# Recognition of a MurR/RpiR regulator by a helical minibinder

The target is a MurR/RpiR family transcriptional regulator from Rhodobacterales, possibly a single domain of it: MGDDPWLMSDRLQEMRKEGSVDSAQLNQGLQLEIAALVGIYELAGSDEWHQEAKRLAKTEHVFVAGFQTERGLAQYFANQMQYLRDGVTLLDLAGGNFAEVLLTDHPAHLVIFEARRYSVLAKSLAEEARAAGVTVTLITDVFCDWGHDAADRVFAVPTQFNQFWDSTAQMASLSNLLIHSVFLQLGSEVVGRLNRIADLYGRFTGHVDRPARQGAKRTNDTEKSNRSEHDDS

The starting binder has 72 residues: GRRRRRRIEYLEKQLRNFKKYIKRALELGVSKEFLKEVVEEFFDRLFRNYRRDGKMRKILRRRRKEILKLLR

In silico complex, binder last:
């Protein structure tokens, strides 16, 4: 079939012929997304969700992977997790670190983002990781039929909201809420970590002409000699 | 056996979650006509996943009928 990408299908062409988005179509899509979001917040109250957040917070190594259009979600999730804790690695086929999860000698957990047009690599990675003793969570759409065979946990979300393209917005919403749940699982030191990261970014992104008067407290007297956090004096 | 029992449990979980989603969408005011299209597309996709599995297809037919009753 020369028009396998559904962008060129008769249905997609028909949507283009209609040409405009009217308020009734937008409203129905909006309400479907709200219904999906309600489901995500209900899932966030489940034991399965809390076990996942705890695993993400506590497992020594966390690996994150995504394929095709879900690569961006995986990158986002990994970046956000890296703000919260050490030991988070984004697996990247192009970067050649794909096998890292299979070679780890330490407790590890793998999160895979995958939606329709499932990559053979996603299923294979999940199966191989589990065979290597790595726990696997799959975040996917409601159509995935292989997830429970290949993963220890599956979170599925709706992706169809009357648009030309399946939407990953609800996978992103789930990711944000899960990241928040991980923050809540971590100890009070995570606040210090986040404050330090924000301070470092301030020095690199927009405050180059206002030198940090010192990394110490906000006192104006950083020049006072012999001041340390513990100050053996 | 045990693998097949887990597959059935997973499918029933998918179907329960989908039913909840449809109920919420109906309560939020999505038209019944539009929701029928959503339900049909969902089940068409699942029937393709289980082309050679008569038991799973029987479960799908039963749950499809149940969910469509919500939209009468």
């Amino acid at each position: 079939m020369g028009d396998d990408p559904w962008l060129m299908s008769d249905r997609l062409q028909e949507m283009r012929k209609e040409g405009s988005v009217d308020s009734a179509q937008l409203n129905q899509g909006l309400q479907l997304e709200i219904a999906a979001l309600v489901g995500i917040y209900e899932l966030a109250g489940s034991d399965e969700w809390h076990q996942e957040a705890k695993r993400l917070a506590k497992t020594e190594h966390v690996f994150v992977a995504g394929f095709q259009t879900e690569r961006g979600l995986a990158q986002y999730f990994a970046n956000q997790m890296q703000y919260l804790r050490d030991g988070v690695t984004l697996l990247d086929l192009a970067g050649g670190n794909f096998a890292e999860v299979l070679l780890t000698d330490h407790p590890a957990h793998l999160v895979i983002f995958e939606a329709r047009r499932y990559s053979v690599l996603a299923k294979s990675l999940a199966e191989e990781a589990r065979a290597a003793g790595v726990t696997v969570t799959l975040i996917t759409d409601v159509f995935c039929d292989w997830g429970h065979d290949a993963a220890d946990r599956v979170f599925a979300v709706p992706t169809q909201f009357n648009q030309f393209w399946d939407s990953t917005a609800q996978m992103a919403s789930l990711s944000n809420l899960l990241i928040h749940s991980v923050f809540l699982q971590l100890g009070s030191e995570v606040v210090g970590r986040l404050n330090r990261i924000a301070d470092l970014y301030g020095r690199f992104t927009g405050h180059v002409d206002r030198p940090a008067r010192q990394g110490a407290k906000r006192t104006n007297d950083t020049e006072k000699s012999n001041r340390s956090e513990h100050d053996d004096s | 056996g045990r693998r097949r029992r887990r597959r059935i449990e997973y499918l029933e979980k998918q179907l329960r979650n989908f039913k909840k989603y449809i109920k919420r969408a109906l309560e939020l005011g999505v038209s019944k006509e539009f929701l029928k299209e959503v339900v049909e597309e969902f089940f068409d996709r699942l029937f393709r996943n289980y082309r050679r599995d008569g038991k799973m297809r029987k479960i799908l037919r039963r749950r499809r009928k149940e969910i469509l009753k919500l939209l009468r």

The binder's first helix runs from target His148 and Val154 to a largely nonpolar patch around target Leu32, Ala35 and Pro158. A loop passes target Gln28 and Gln31, and the second helix returns past target Val142 and Phe143.

Nothing here has been assayed: all structures and effects on binding are a model's predictions. Each step mutates the working design, the best so far. Residues belong to the binder unless marked as the target's.

## Position 10 and the connecting loop

Step 1 is p.Tyr10Lys/p.Ser31Phe/p.Tyr50Asn. Tyr10 lies against target His148 and Val154 and hydrogen-bonds to the backbone of target Cys144; Ser31 and Tyr50 graze target Gln28 and Asp145, respectively. The variant scores far below the start. It has no reliably modelled pose, so contacts cannot assign the blame.

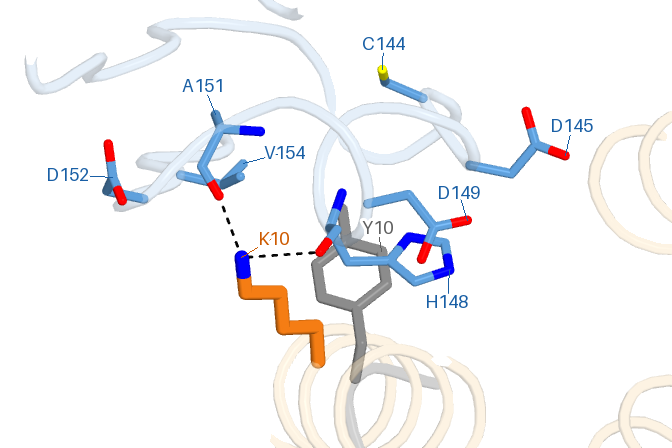
The site of p.Tyr10Lys, with the old side chain gray, the new one orange, and target residues including Cys144, His148 and Val154 blue. These views use one predicted model apiece and draw its polar contacts as dashes; the text follows the consensus of the predictions, so the two can differ.

Step 2, p.Tyr10Ser/p.Val38Leu/p.Tyr50Arg, changes the same tyrosines and Val38, which has no lasting target contact. The predicted effect is neutral, and the start is retained. Ser10 keeps only target His148, while Leu38 reaches target Gln160. Gains may offset losses, but the ring at position 10 is evidently dispensable in this combination.

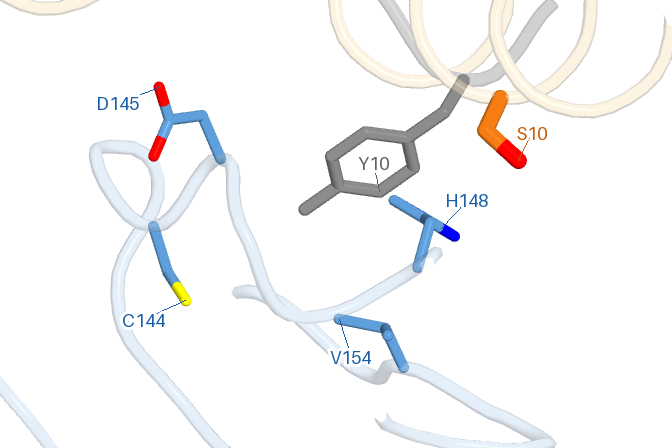
Mutation p.Tyr10Ser beside target Cys144, His148 and Val154.

Step 3, p.Tyr10Leu/p.Phe42Tyr/p.Tyr50His, alters both tyrosines along with Phe42, which rests on target Val142 and Phe143. The result is far inferior by the score. No dependable placement emerges, leaving the cause unresolved.

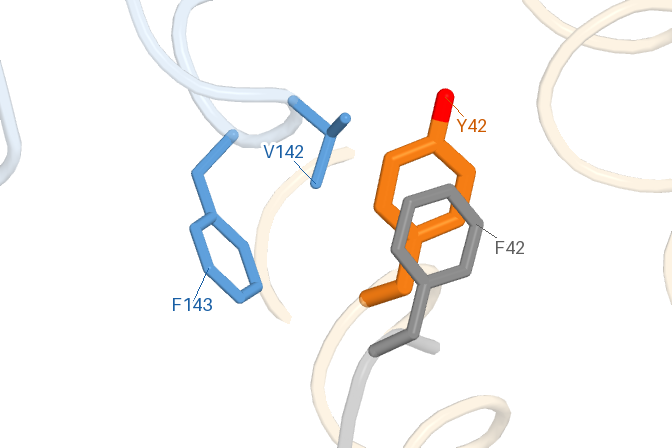
Mutation p.Phe42Tyr beside target Val142 and Phe143.

Step 4 is p.Ser31Glu alone, at a loop residue that only brushes target Gln28. The predicted effect is positive, and this becomes the working design. Glu31 settles against target Gln28 and hydrogen-bonds to it through its own backbone. No salt bridge appears, so closer seating of the loop is a likelier explanation than charge pairing.

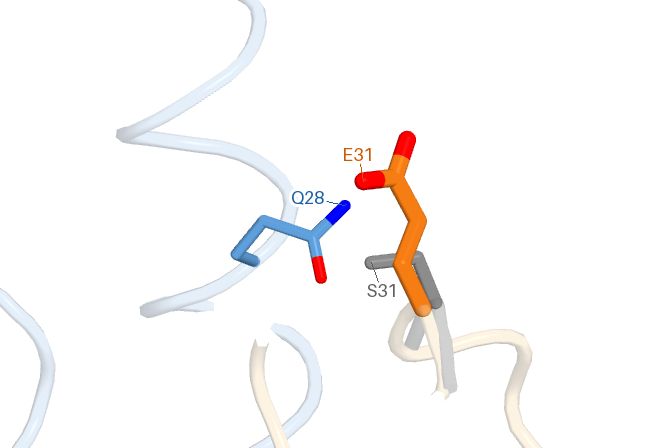
Mutation p.Ser31Glu next to target Gln28.

## The end of the first helix

Step 5 is p.Tyr10Glu/p.Leu28Ile/p.Leu46Ile. Tyr10 meets target His148 and Val154, Leu28 covers target Gln31, Ile34 and Ala35, and Leu46 skims target Phe143. The variant scores far below the working design and cannot be placed with confidence. Lysine, leucine and glutamate at position 10 have now each accompanied a large loss, although serine has not.

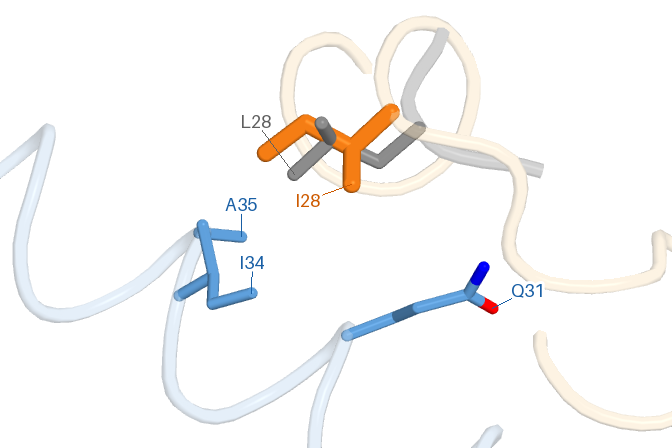
Mutation p.Leu28Ile facing target Gln31, Ile34 and Ala35.

Step 6, p.Arg7Lys/p.Leu28His/p.Tyr50Leu, revisits Leu28 and the peripheral Tyr50, and replaces an arginine hydrogen-bonded to target His148. It is inferior by the score. Lys7 touches that histidine without the bond, and His28 loses target Ala35. A polar ring may suit this aliphatic surface less well than leucine, though its effect is not isolated.

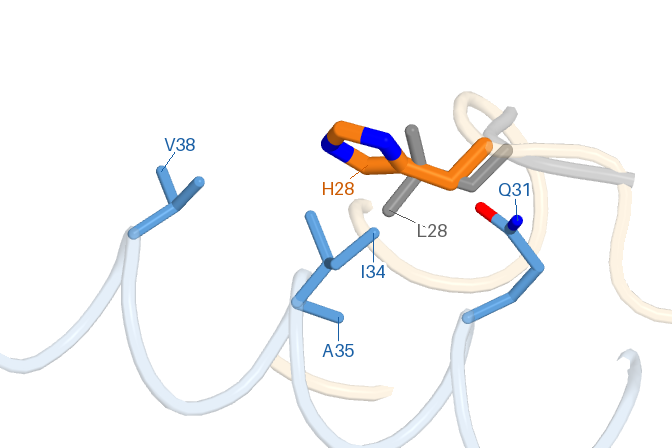
Mutation p.Leu28His near target Gln31, Ile34, Ala35 and Val38.

## Around target Leu32, Gln160 and Phe143

Step 7 is p.Val38Tyr/p.Tyr50His. In the working design, Val38 scarcely reaches target Leu32, and Tyr50 scarcely reaches target Asp145. The variant scores above it, and both mutations are carried forward. Tyr38 lies against target Leu32 and Gln160 and hydrogen-bonds to the latter's backbone, while His50 makes no persistent contact. The tyrosine probably fills space that valine cannot span, but the two mutations are not separated.

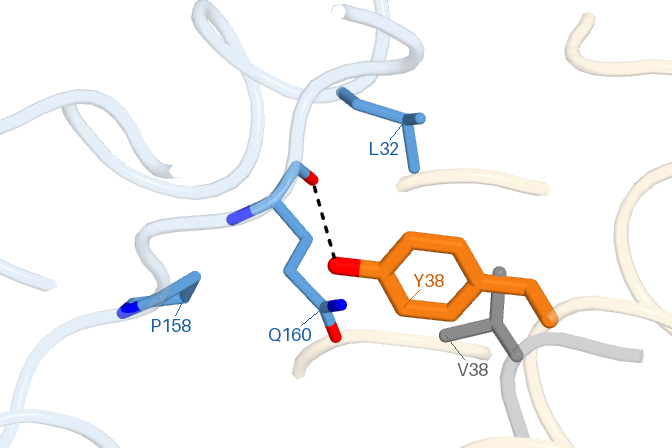
Mutation p.Val38Tyr among target Leu32, Pro158 and Gln160.

Step 8, p.Gln14Asn/p.Arg24Gln/p.Tyr38Leu, replaces that tyrosine and two first-helix residues. Gln14 hydrogen-bonds to the backbone of target Val142 and Cys144; Arg24 crosses target Ala35 and Val38 and pairs with target Glu42. The predicted effect is negative. Asn14 bonds only to target Val142, Gln24 lacks the salt bridge, and Leu38 retains only packing with target Gln160. Shorter reach at any of these positions could contribute.

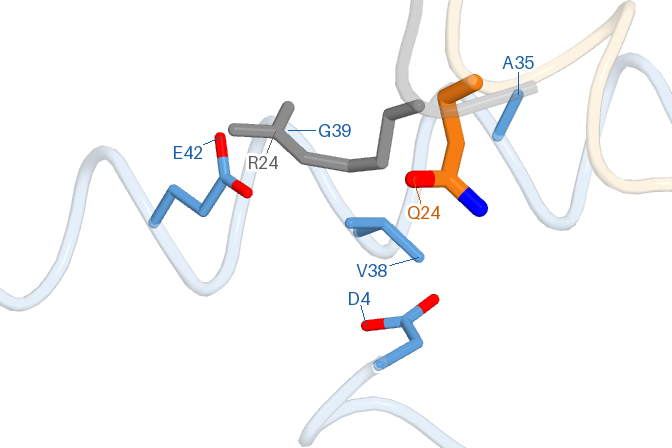
Mutation p.Arg24Gln near target Ala35, Val38 and Glu42.

Step 9, p.Arg45Trp, changes a residue leaning on target Phe143. It scores about level with the working design and is not kept. Trp45 adds contact with target Arg116 and Tyr118 and a hydrogen bond to the backbone of target Phe143. The contacts do not explain why this broader footprint brings no gain.

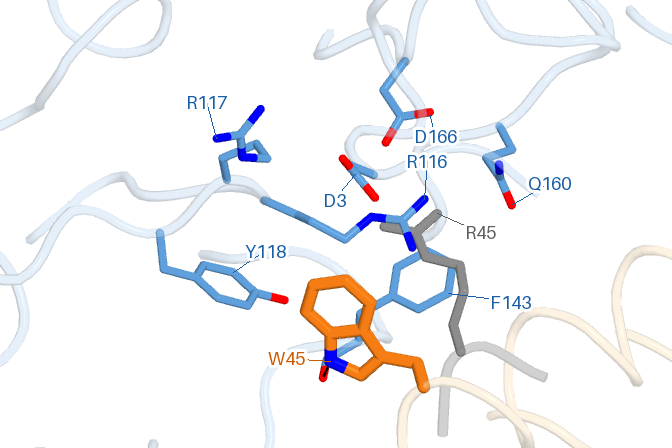
Mutation p.Arg45Trp among target Arg116, Tyr118 and Phe143.

## Along the first helix

Step 10 is p.Arg3Tyr/p.Tyr21Ile/p.Arg45Val. Arg3 forms a salt bridge with target Asp149, and Arg45 touches target Phe143. Tyr21 sits among target Leu32, Ala35, Ala36 and Pro158, hydrogen-bonding to the leucine's backbone. The variant is inferior by the score. Ile21 reaches only the alanines, Tyr3 disengages, and Val45 keeps its contact. Arg7 also loses a salt bridge, and Gln14 its bonds to the target backbone. An underfilled patch at position 21 is one plausible cause.

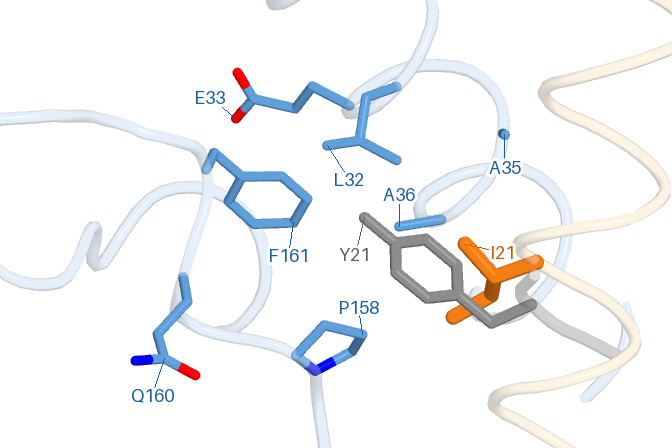
Mutation p.Tyr21Ile among target Leu32, Ala35, Ala36 and Pro158.

Step 11, p.Arg3Lys/p.Gln14Leu/p.Arg24Val, replaces the arginines paired with target Asp149 and Glu42 and the glutamine bonded to the target backbone. It is superior by the score and becomes the working design. Those polar links all disappear: Leu14 rests on target Val142, and Val24 on target Ala35 and Val38. Nonpolar burial may be worth more here than polar bonds that must compete with water. That would fit step 8, where shorter but still polar replacements accompany a loss.

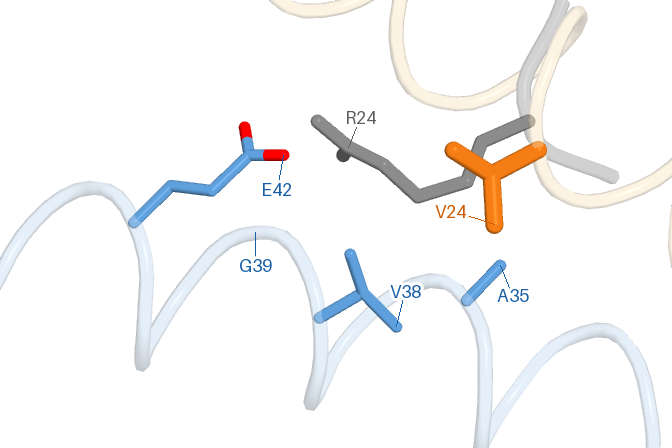
Mutation p.Arg24Val facing target Ala35, Val38 and Glu42.

## The patches at target Val142 and Ala35

Step 12 is p.Phe42Ile/p.Leu46Lys. Phe42 covers target Val142 and Phe143, which Leu46 touches only lightly. The variant scores below the working design. Ile42 keeps both partners, and Lys46 gains a salt bridge to target Asp145 and a hydrogen bond to the backbone of target Val142. These gains may not repay the loss of aromatic surface or the cost of desolvating lysine.

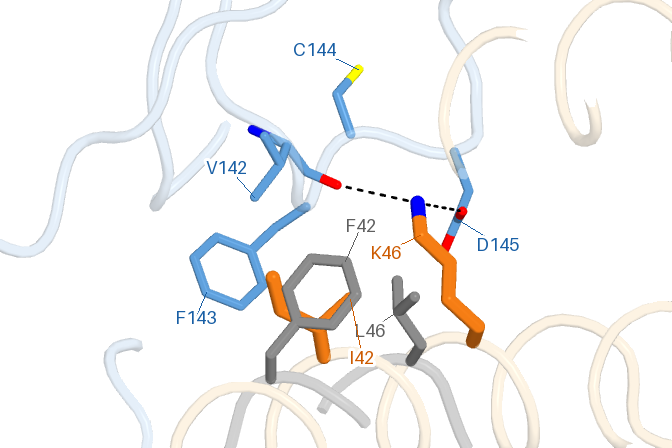
Mutations p.Phe42Ile/p.Leu46Lys along target Val142 to Asp145.

Step 13 is p.Arg7Lys/p.Tyr21Phe/p.Val30Ala. Arg7 contacts target His148 and Asp149, Tyr21 occupies the patch at target Leu32, and Val30 meets target Gln31. The predicted effect is positive, and all three are kept. Phe21 preserves the ring's packing without the hydrogen bond, suggesting that the hydroxyl is unnecessary. Ala30 adds a hydrogen bond from its backbone to target Gln31, perhaps because a smaller side chain lets the loop approach. Lys7 lacks the salt bridge to target Asp149, which Lys3 takes up.

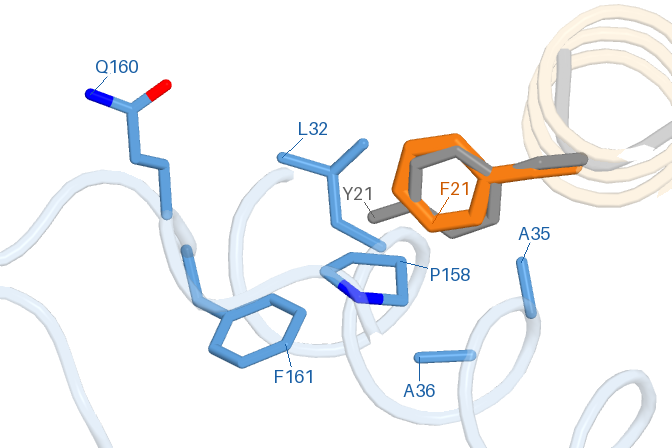
Mutation p.Tyr21Phe against target Leu32, Ala35, Ala36 and Pro158.

Step 14, p.Phe42Tyr/p.His50Tyr/p.Arg52Asp, changes the ring on target Val142 and Phe143 and two loop residues without stable contacts. The predicted effect is about neutral, so the working design stands. Tyr42 keeps both partners, Tyr50 grazes target Asp145, and Asp52 stays free. This tolerance suggests that Tyr42 alone does not account for step 3.

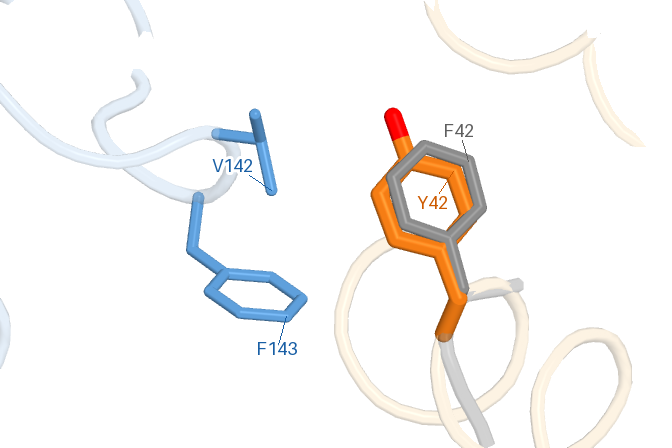
Mutation p.Phe42Tyr over target Val142 and Phe143.

Step 15 is p.Phe21Ala/p.Glu31Ser/p.Tyr38His. Phe21 fills its nonpolar patch, Glu31 lies on target Gln28, and Tyr38 spans target Leu32 and Gln160. The variant is far inferior by the score. Ala21 hardly reaches target Ala35, and His38 loses target Gln160, although Ser31 hydrogen-bonds to target Gln28. Emptying the patch is a likely cause, but reversing the favorable mutation of step 4 may also contribute.

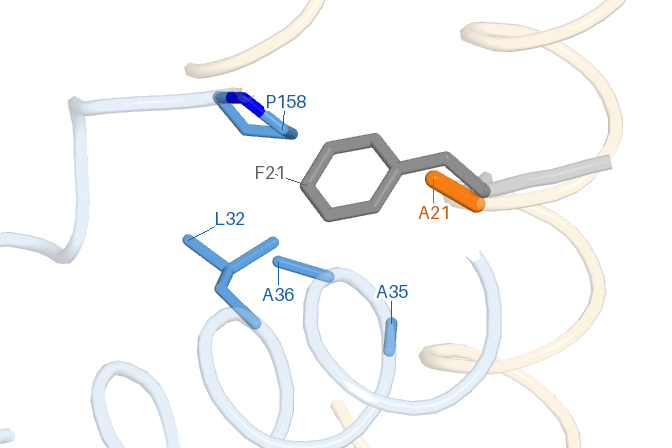
Mutation p.Phe21Ala opposite target Leu32, Ala35, Ala36 and Pro158.

## The whole interface

The best design comes from step 13, includes the mutations of steps 4, 7 and 11, and scores far above the start, with a confidently predicted interface: GRKRRRKIEYLEKLLRNFKKFIKVALELGAEKEFLKEYVEEFFDRLFRNHRRDGKMRKILRRRRKEILKLLR

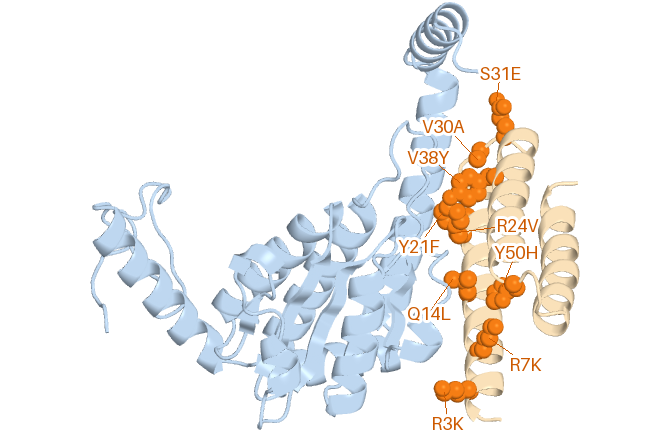
The final complex, with the target pale blue, the binder pale orange, and side chains that differ from the start as orange spheres.

The predictions favor aromatic residues around target Leu32: phenylalanine at position 21, tyrosine at 38 reaching the backbone of target Gln160, and Phe34, which is never varied. Aliphatic Leu14, Val24 and Leu28 extend the nonpolar face, and either phenylalanine or tyrosine at 42 covers target Val142 and Phe143. In the loop, they favor a small residue at 30 and glutamate at 31, the only gain traced to a single mutation. Tyrosine remains the safest choice at 10, while Lys3 and Lys13 pair with target Asp149 and Glu48.

The same predictions, mostly from combined mutations, argue against removing the rings at 21 and 42, shortening Tyr38, placing isoleucine or histidine at 28, or placing lysine, leucine or glutamate at 10. Extra bulk at 45 and changes at 50 and 52 show no clear benefit. Overall, the modelled site appears to reward well-fitted nonpolar surface more than additional salt bridges.